# Minibinder design review: HigB family toxin

The target is a type II toxin-antitoxin system HigB family toxin from Pseudomonadota.

Target sequence: MKIISVKVLRDFWAENPDAEQPLKAWVDESIKADWKTPAEIKDQYRSASILKNKRVVFNIKGNDYRLIVAVAYLRGWMFVKFIGTHKEYDVINAETIERK

Starting minibinder sequence: MTKEEREKALKAAEDDIFDYFAKWIDKNGKLTLKKGLALKAKLRDKVISKYGITESDFDEIVNDMVKEILENN

In silico complex, binder last:
């Protein structure tokens, strides 16, 4: 998969250092993956939540962080919509949050 | 070229187009339709020449890229 963008994730872990290695692992696995369907994502990430509008919520470092991406399955493109703590995630709308 | 060579060329062109738009977004922020079309025009001859793909192939890839970015802004 290709990701727009890893820079958003780097900026996040600069402020949240314990997210760095979990997010790097997620990025490495995602770049290597060729997920054609939401089911293939859930096969690799069983705790992931499949949302409307092609969105997926990943748990990063157990329950510490939430990562929301929009996935264009036909092209293998992913768009980072949100990265934050589970507390920050609880006050946003995961189906509508836009990347700043 | 063979079917296999064509598929590899299309994938390489797609990845280069993606990386160009990703880098632009990281530097400049939100993409507009007007700017997306300007970047398309800027990339056309370079990508077609580098990978030996058709104009139709290039248009399909870049139109999908601009559409997905605008829908997922």
């Amino acid at each position: 998969m290709k990701i727009i963008s890893v820079k958003v994730l780097r900026d996040f872990w600069a402020e949240n250092p314990d997210a760095e290695q979990p997010l790097k692992a997620w990025v490495d696995e995602s770049i290597k993956a060729d997920w054609k369907t939401p089911a293939e994502i859930k096969d690799q990430y069983r705790s992931a939540s499949i949302l409307k509008n092609k969105r997926v919520v990943f748990n990063i470092k157990g329950n510490d962080y939430r990562l929301i991406v929009a996935v264009a399955y036909l092209r293998g493109w992913m768009f980072v919509k949100f990265i934050g703590t589970h507390k920050e995630y609880d006050v946003i709308n995961a189906e509508t949050i836009e990347r700043k | 070229m063979t079917k296999e060579e064509r598929e590899k060329a299309l994938k390489a062109a797609e990845d280069d187009i993606f990386d160009y738009f990703a880098k632009w977004i990281d530097k400049n922020g939100k993409l507009t339709l007007k700017k997306g079309l300007a970047l398309k025009a800027k990339l056309r001859d370079k990508v077609i020449s580098k990978y030996g793909i058709t104009e139709s192939d290039f248009d399909e890839i870049v139109n999908d890229m601009v559409k997905e970015i605008l829908e997922n802004n």

All structures and binding outcomes here are predictions drawn from modelled interfaces, and none is measured.

## 1. Positions 15 and 60

The first variant combines D to Y at position 15 with E to Y at position 60 of the binder. Predicted binding is greatly diminished relative to the starting design, which remains the parent.

In helix 1, Y15 lies against target K2 as the aspartate does. In helix 3, Y60 only grazes target R75, where glutamate forms a salt bridge. Losing that charge pair plausibly contributes, but several other contacts also disappear, and neither mutation is tested alone.

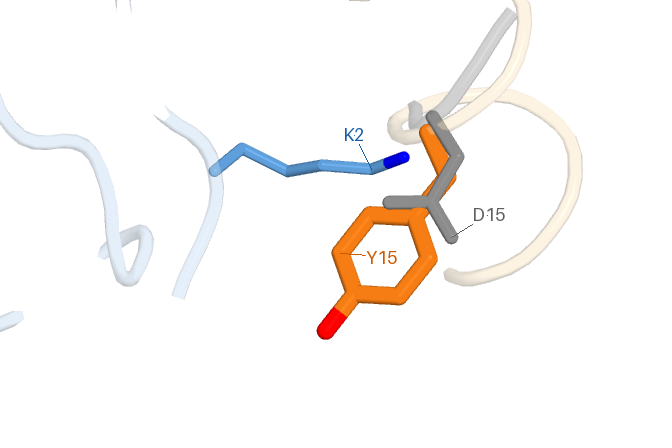
D to Y at binder position 15 beside target K2, with the old side chain gray, the new one orange and the target residue blue. Only one of the repeated predictions is pictured each time, with dashes for its possible hydrogen bonds; the discussion ignores those that don't recur across predictions.

## 2. Positions 22 and 64

The predicted consequence of A to L at position 22 with D to F at position 64 is much weaker binding. The parent stays.

L22 keeps the contact with target I4, but binder F18 loses target I3 and binder I25 loses target I4, suggesting that the larger side chain displaces its helix 1 neighbours. F64 still rests on target R75 and W77 but cannot form the aspartate's salt bridge with R75. Either mutation could be responsible.

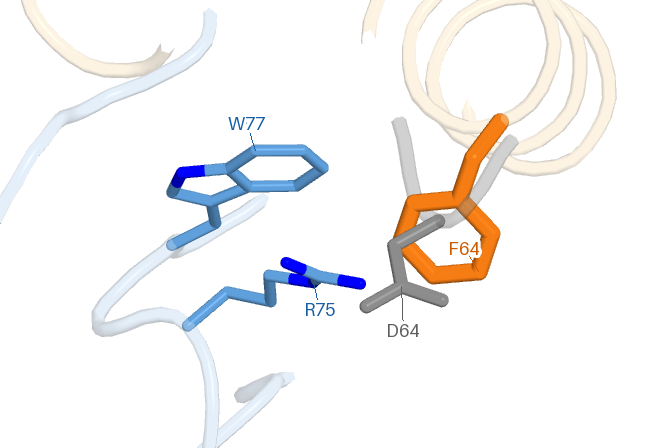
D to F at binder position 64, with target R75 and W77.

## 3. Positions 65 and 68

The variant with M to L at position 65 and E to Y at position 68 shows sharply reduced predicted binding and is set aside.

In the parent's helix 3, M65 lies against target W77, while E68 contacts target A72, W77 and F79 and pairs with target K54. The variant cannot be placed reliably on the target, so there are no new contacts to interpret, and the loss cannot be assigned to either mutation.

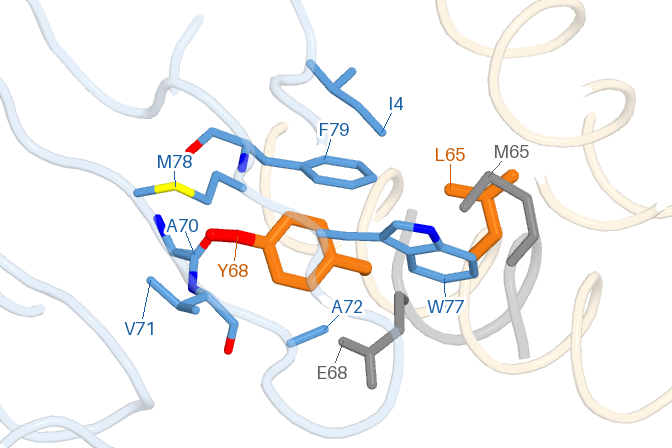
E to Y at binder position 68 and M to L at position 65, with target residues including I4, A72, W77 and F79.

## 4. Position 34

The binder with K to E at position 34 roughly matches the parent in predicted binding. Neither side chain at this helix 2 position makes a lasting contact with the target, which probably explains why reversing the charge is tolerated. The parent keeps K34.

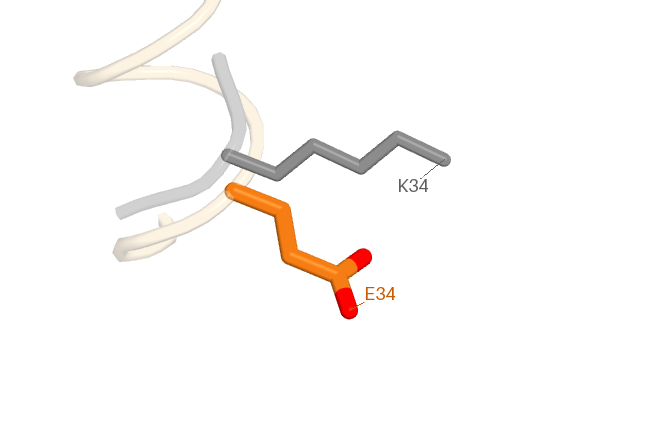
K to E at binder position 34, with no target residue close enough to be drawn.

## 5. Positions 25 and 68

Compared with the parent, I to W at position 25 with E to D at position 68 is predicted to reduce affinity severely. Neither mutation is kept.

The parent's I25 sits against target I4, and its E68 reaches target K54, A72, W77 and F79. Tryptophan may be too bulky for the first site, or aspartate too short for the second. The variant has no dependable bound arrangement, so both ideas remain conjecture.

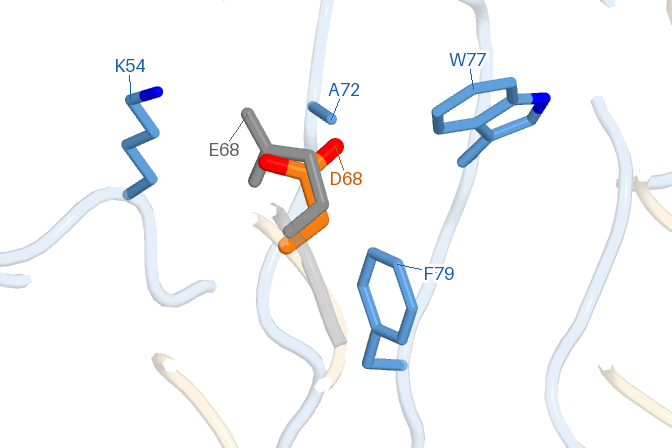
E to D at binder position 68, with the variant laid onto the parent's pose beside target K54, A72, W77 and F79.

## 6. Position 19

Here D to E at position 19 is examined. Predicted binding is essentially unaffected, and D19 stays. Both acids form a salt bridge from helix 1 to target K2, whose flexible side chain can presumably accommodate either length.

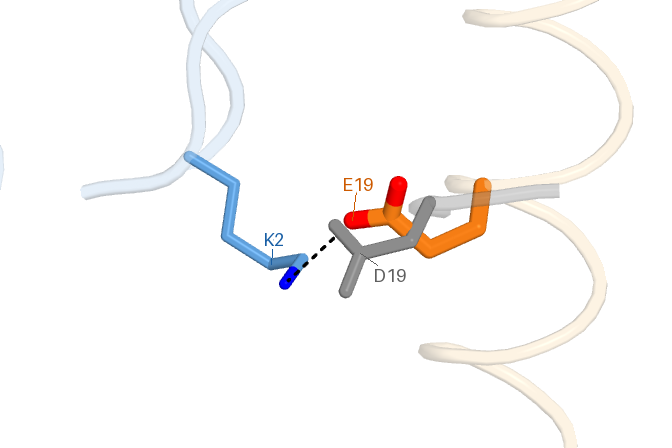
D to E at binder position 19, with target K2.

## 7. Positions 11 and 18

The expected result of K to A at position 11 with F to Y at position 18 is greatly weakened binding. The parent is unchanged.

Position 11 has no stable target contact in either form, whereas F18 lies among target K2, I3, I4 and W77. Y18 gains a hydrogen bond to the I3 backbone but loses W77, and the salt bridge to K2 passes from binder D19 to D15. Accommodating the hydroxyl may pull the ring from its hydrophobic seat, although an effect of A11 cannot be excluded.

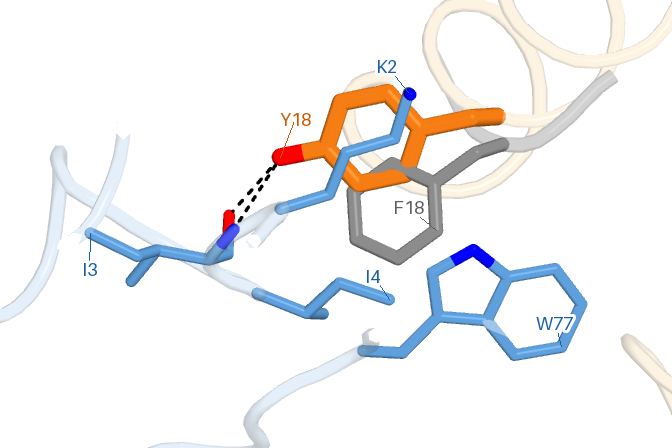
F to Y at binder position 18, with target K2, I3, I4 and W77.

## 8. Position 65

The variant with M to V at position 65 shows reduced binding in the model and is not carried forward.

Valine still touches target W77, but binder N72 loses its packing against target A70 and K81, and the salt bridge from binder D26 to target R99 disappears. A short, branched residue may support helix 3 against the target less well than the long, flexible methionine.

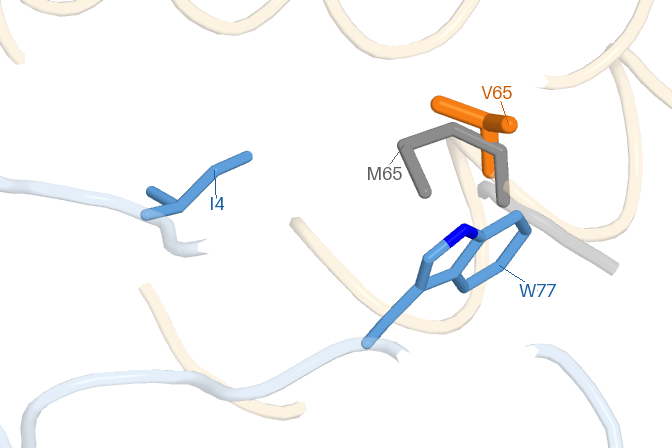
M to V at binder position 65, with target I4 and W77.

## 9. Position 69

The binder with I to V at position 69 is predicted to outbind the parent, and it becomes the new parent.

Isoleucine at this helix 3 position rests on target F79, while valine, one carbon smaller, hardly reaches it. The salt bridge from binder D26 to target R99 is also lost, so it appears dispensable. These contacts do not explain the gain.

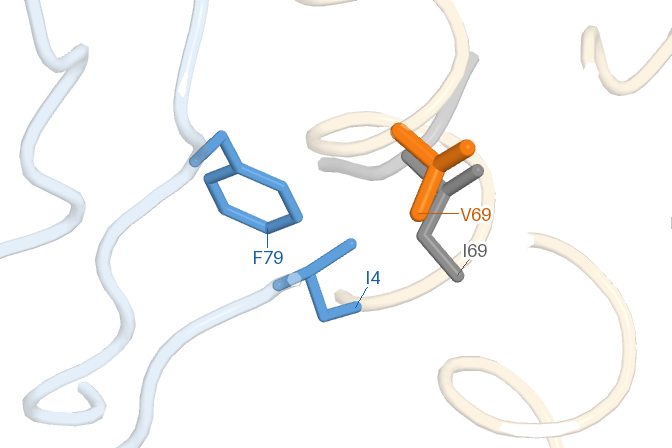
I to V at binder position 69, with target I4 and F79.

## 10. Positions 15 and 65

D to Q at position 15 with M to W at position 65 is predicted to lower affinity far below that of the V69 parent, which is retained.

In the parent, D15 contacts target K2 and M65 contacts target W77. The variant's placement is too uncertain to give contacts. Tryptophan at position 65 might crowd the target's own tryptophan, but that effect cannot be separated from the other mutation.

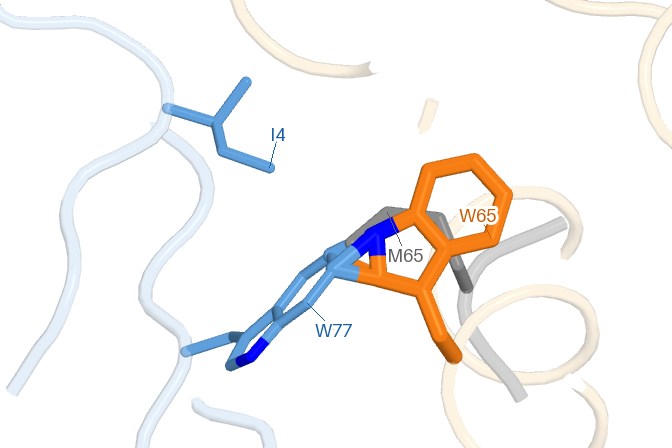
M to W at binder position 65, with target I4 and W77.

## 11. Positions 15 and 58

This variant pairs D to N at position 15 with F to Y at position 58. Predicted binding is enhanced, and both mutations join V69 in the parent.

Neutral N15 only brushes target K2, which the aspartate lies against. Position 58, in helix 3, has no persistent target contact with either ring. The contacts offer no clear reason for the improvement, and neither mutation can take the credit alone.

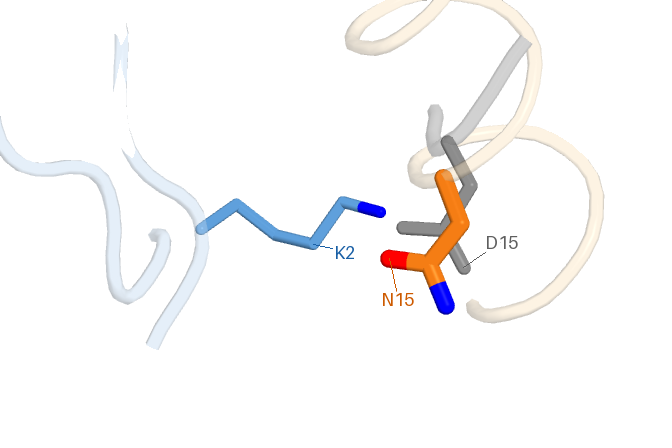
D to N at binder position 15, with target K2.

## 12. Position 65

On the updated parent, the predicted consequence of M to V at position 65 is much weaker binding. M65 stays.

Valine again keeps the contact with target W77, but this time binder E60 loses its salt bridge with target R75. In both backgrounds, shortening this residue costs contacts elsewhere on helix 3, which suggests that methionine helps position the helix.

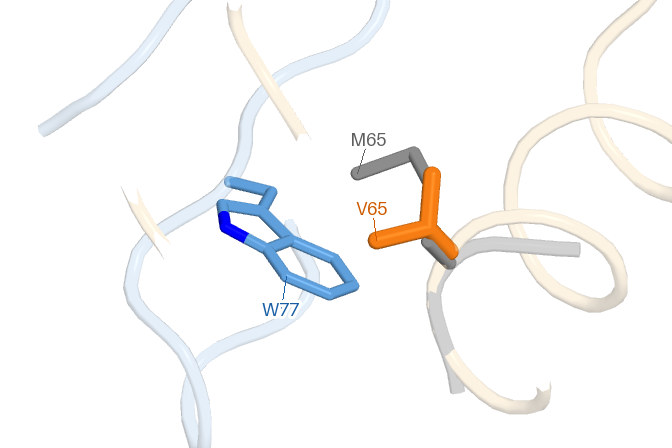
M to V at binder position 65, with target W77.

## 13. Position 68

The variant with E to F at position 68 shows improved predicted binding and becomes the parent.

F68 gives up the salt bridge with target K54, retains target A72, W77 and F79, and adds target M78. Elsewhere, binder A22 loses touch with target I4. The strand residues around position 68 are largely nonpolar, so covering them with an aromatic ring seems worth more than the charge pair. Tyrosine here in variant 3 came with another mutation and an earlier parent, so that result does not isolate the effect of a hydroxyl.

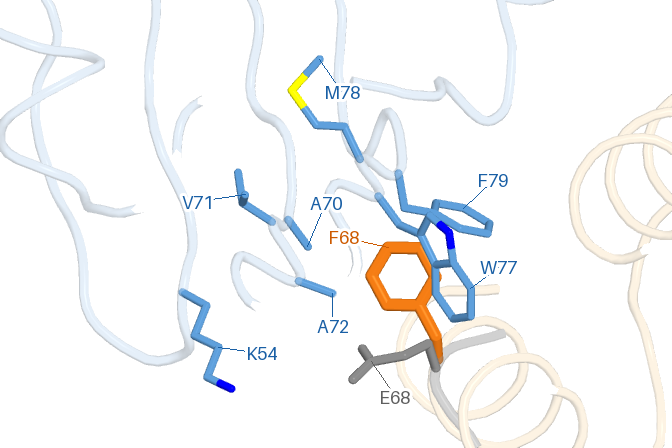
E to F at binder position 68, with target residues including K54, A72, W77, M78 and F79.

## 14. Position 73

The binder with N to Q at position 73 is about level with the parent in modelled binding, and N73 is retained. In either form, this terminal loop residue only skims target F79, K81, E98 and R99, so a longer amide probably has little to gain or disturb.

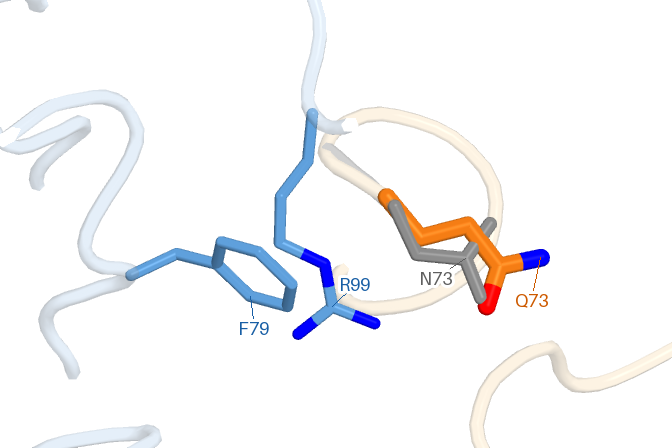
N to Q at binder position 73, with target F79 and R99.

## 15. Positions 64 and 72

Relative to the parent, D to L at position 64 with N to Y at position 72 is predicted to reduce affinity greatly. Neither is adopted.

L64 keeps target W77 but loses target R75, which also parts from binder E60. Y72 retains target F79 and the backbone hydrogen bond with target K81, while trading its packing against K81 for target A70. New contacts from binder A22, I25 and D26 do not compensate. As in variant 2, losing the acid at position 64 is a plausible cause, but it is not isolated.

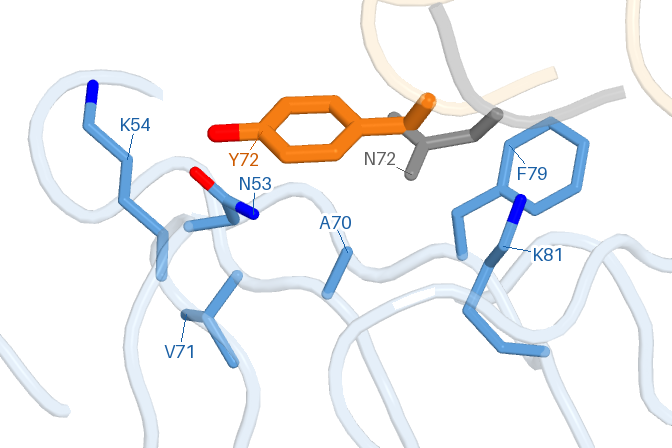
N to Y at binder position 72, with target residues including A70, F79 and K81.

## 16. Position 18

Here the mutation is F to M at position 18. Predicted binding is diminished, so F18 stays.

Methionine preserves the contacts with target K2, I4 and W77 but misses I3. A flexible chain apparently fills this site less fully than a flat ring. Both methionine and the tyrosine of variant 7 reach only part of the surface that phenylalanine covers.

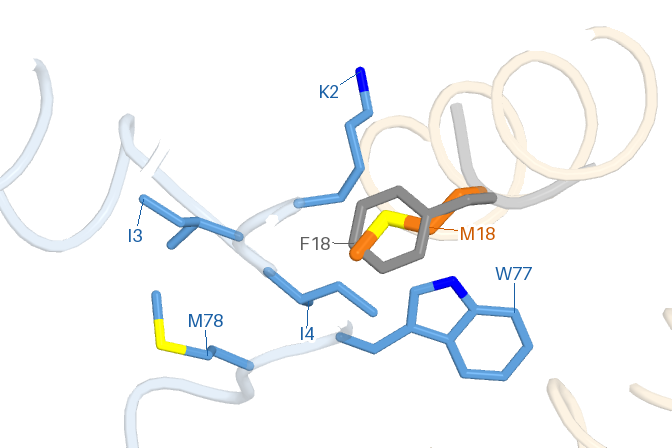
F to M at binder position 18, with target K2, I3, I4, W77 and M78.

## 17. Position 68

The computed effect of F to I at position 68 is weakened binding, and the parent keeps F68.

Isoleucine contacts target A72, W77 and F79 but not M78. Binder A22 and V69 regain target I4 and F79 respectively, while binder E60 loses its salt bridge with target R75 and binder D64 loses target W77. The ring's breadth therefore seems to matter beyond its hydrophobicity.

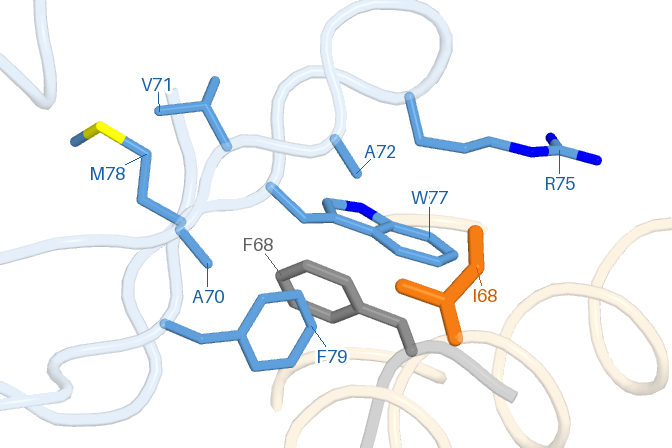
F to I at binder position 68, with target residues including A72, R75, W77, M78 and F79.

## The best design and what the target favors

The best design is variant 13, with far better predicted binding than the start and a confidently modelled interface. It carries D to N at position 15, F to Y at position 58, E to F at position 68 and I to V at position 69.

Final sequence: MTKEEREKALKAAENDIFDYFAKWIDKNGKLTLKKGLALKAKLRDKVISKYGITESDYDEIVNDMVKFVLENN

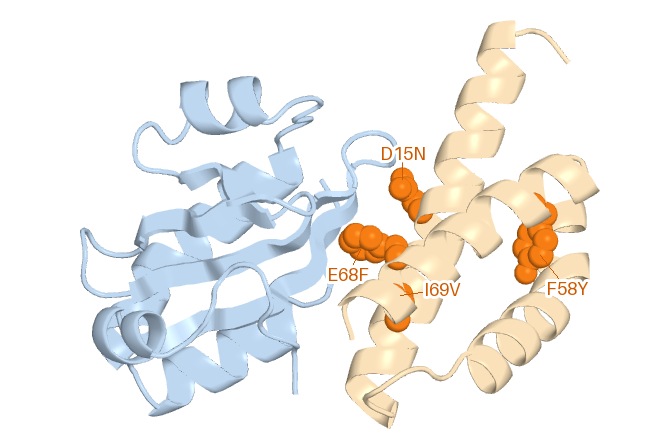
The whole final complex, with the target pale blue, the binder pale orange and the side chains that differ from the start as orange spheres.

The predictions favor a hydrophobic centre, presented by helices 1 and 3, around target W77. Binder F18 spans that tryptophan and target K2, I3 and I4, binder M65 rests against it, and binder F68 extends the coverage to target A72, M78 and F79. Single mutations support phenylalanine at 18 and 68, methionine at 65, and valine over isoleucine at 69.

Around this centre, the favored design places binder acids E14, E60 and D64 against target R75, and either acid at position 19 serves for target K2. Binder I25 contacts target I4, binder D26 hydrogen bonds to target S5, and binder N72 makes a backbone hydrogen bond with target K81, though none of these three is tested alone. N15 and Y58 are supported only as a pair. Positions 34 and 73 tolerate the mutations tried, and the salt bridges to target K54 and R99 appear expendable.

The predictions argue against replacing the phenyl rings at 18 and 68 or shortening M65. More tentatively, because the evidence comes from paired mutations, they also disfavor adding bulk at 22, 25 or 65 and removing the acids that face target R75.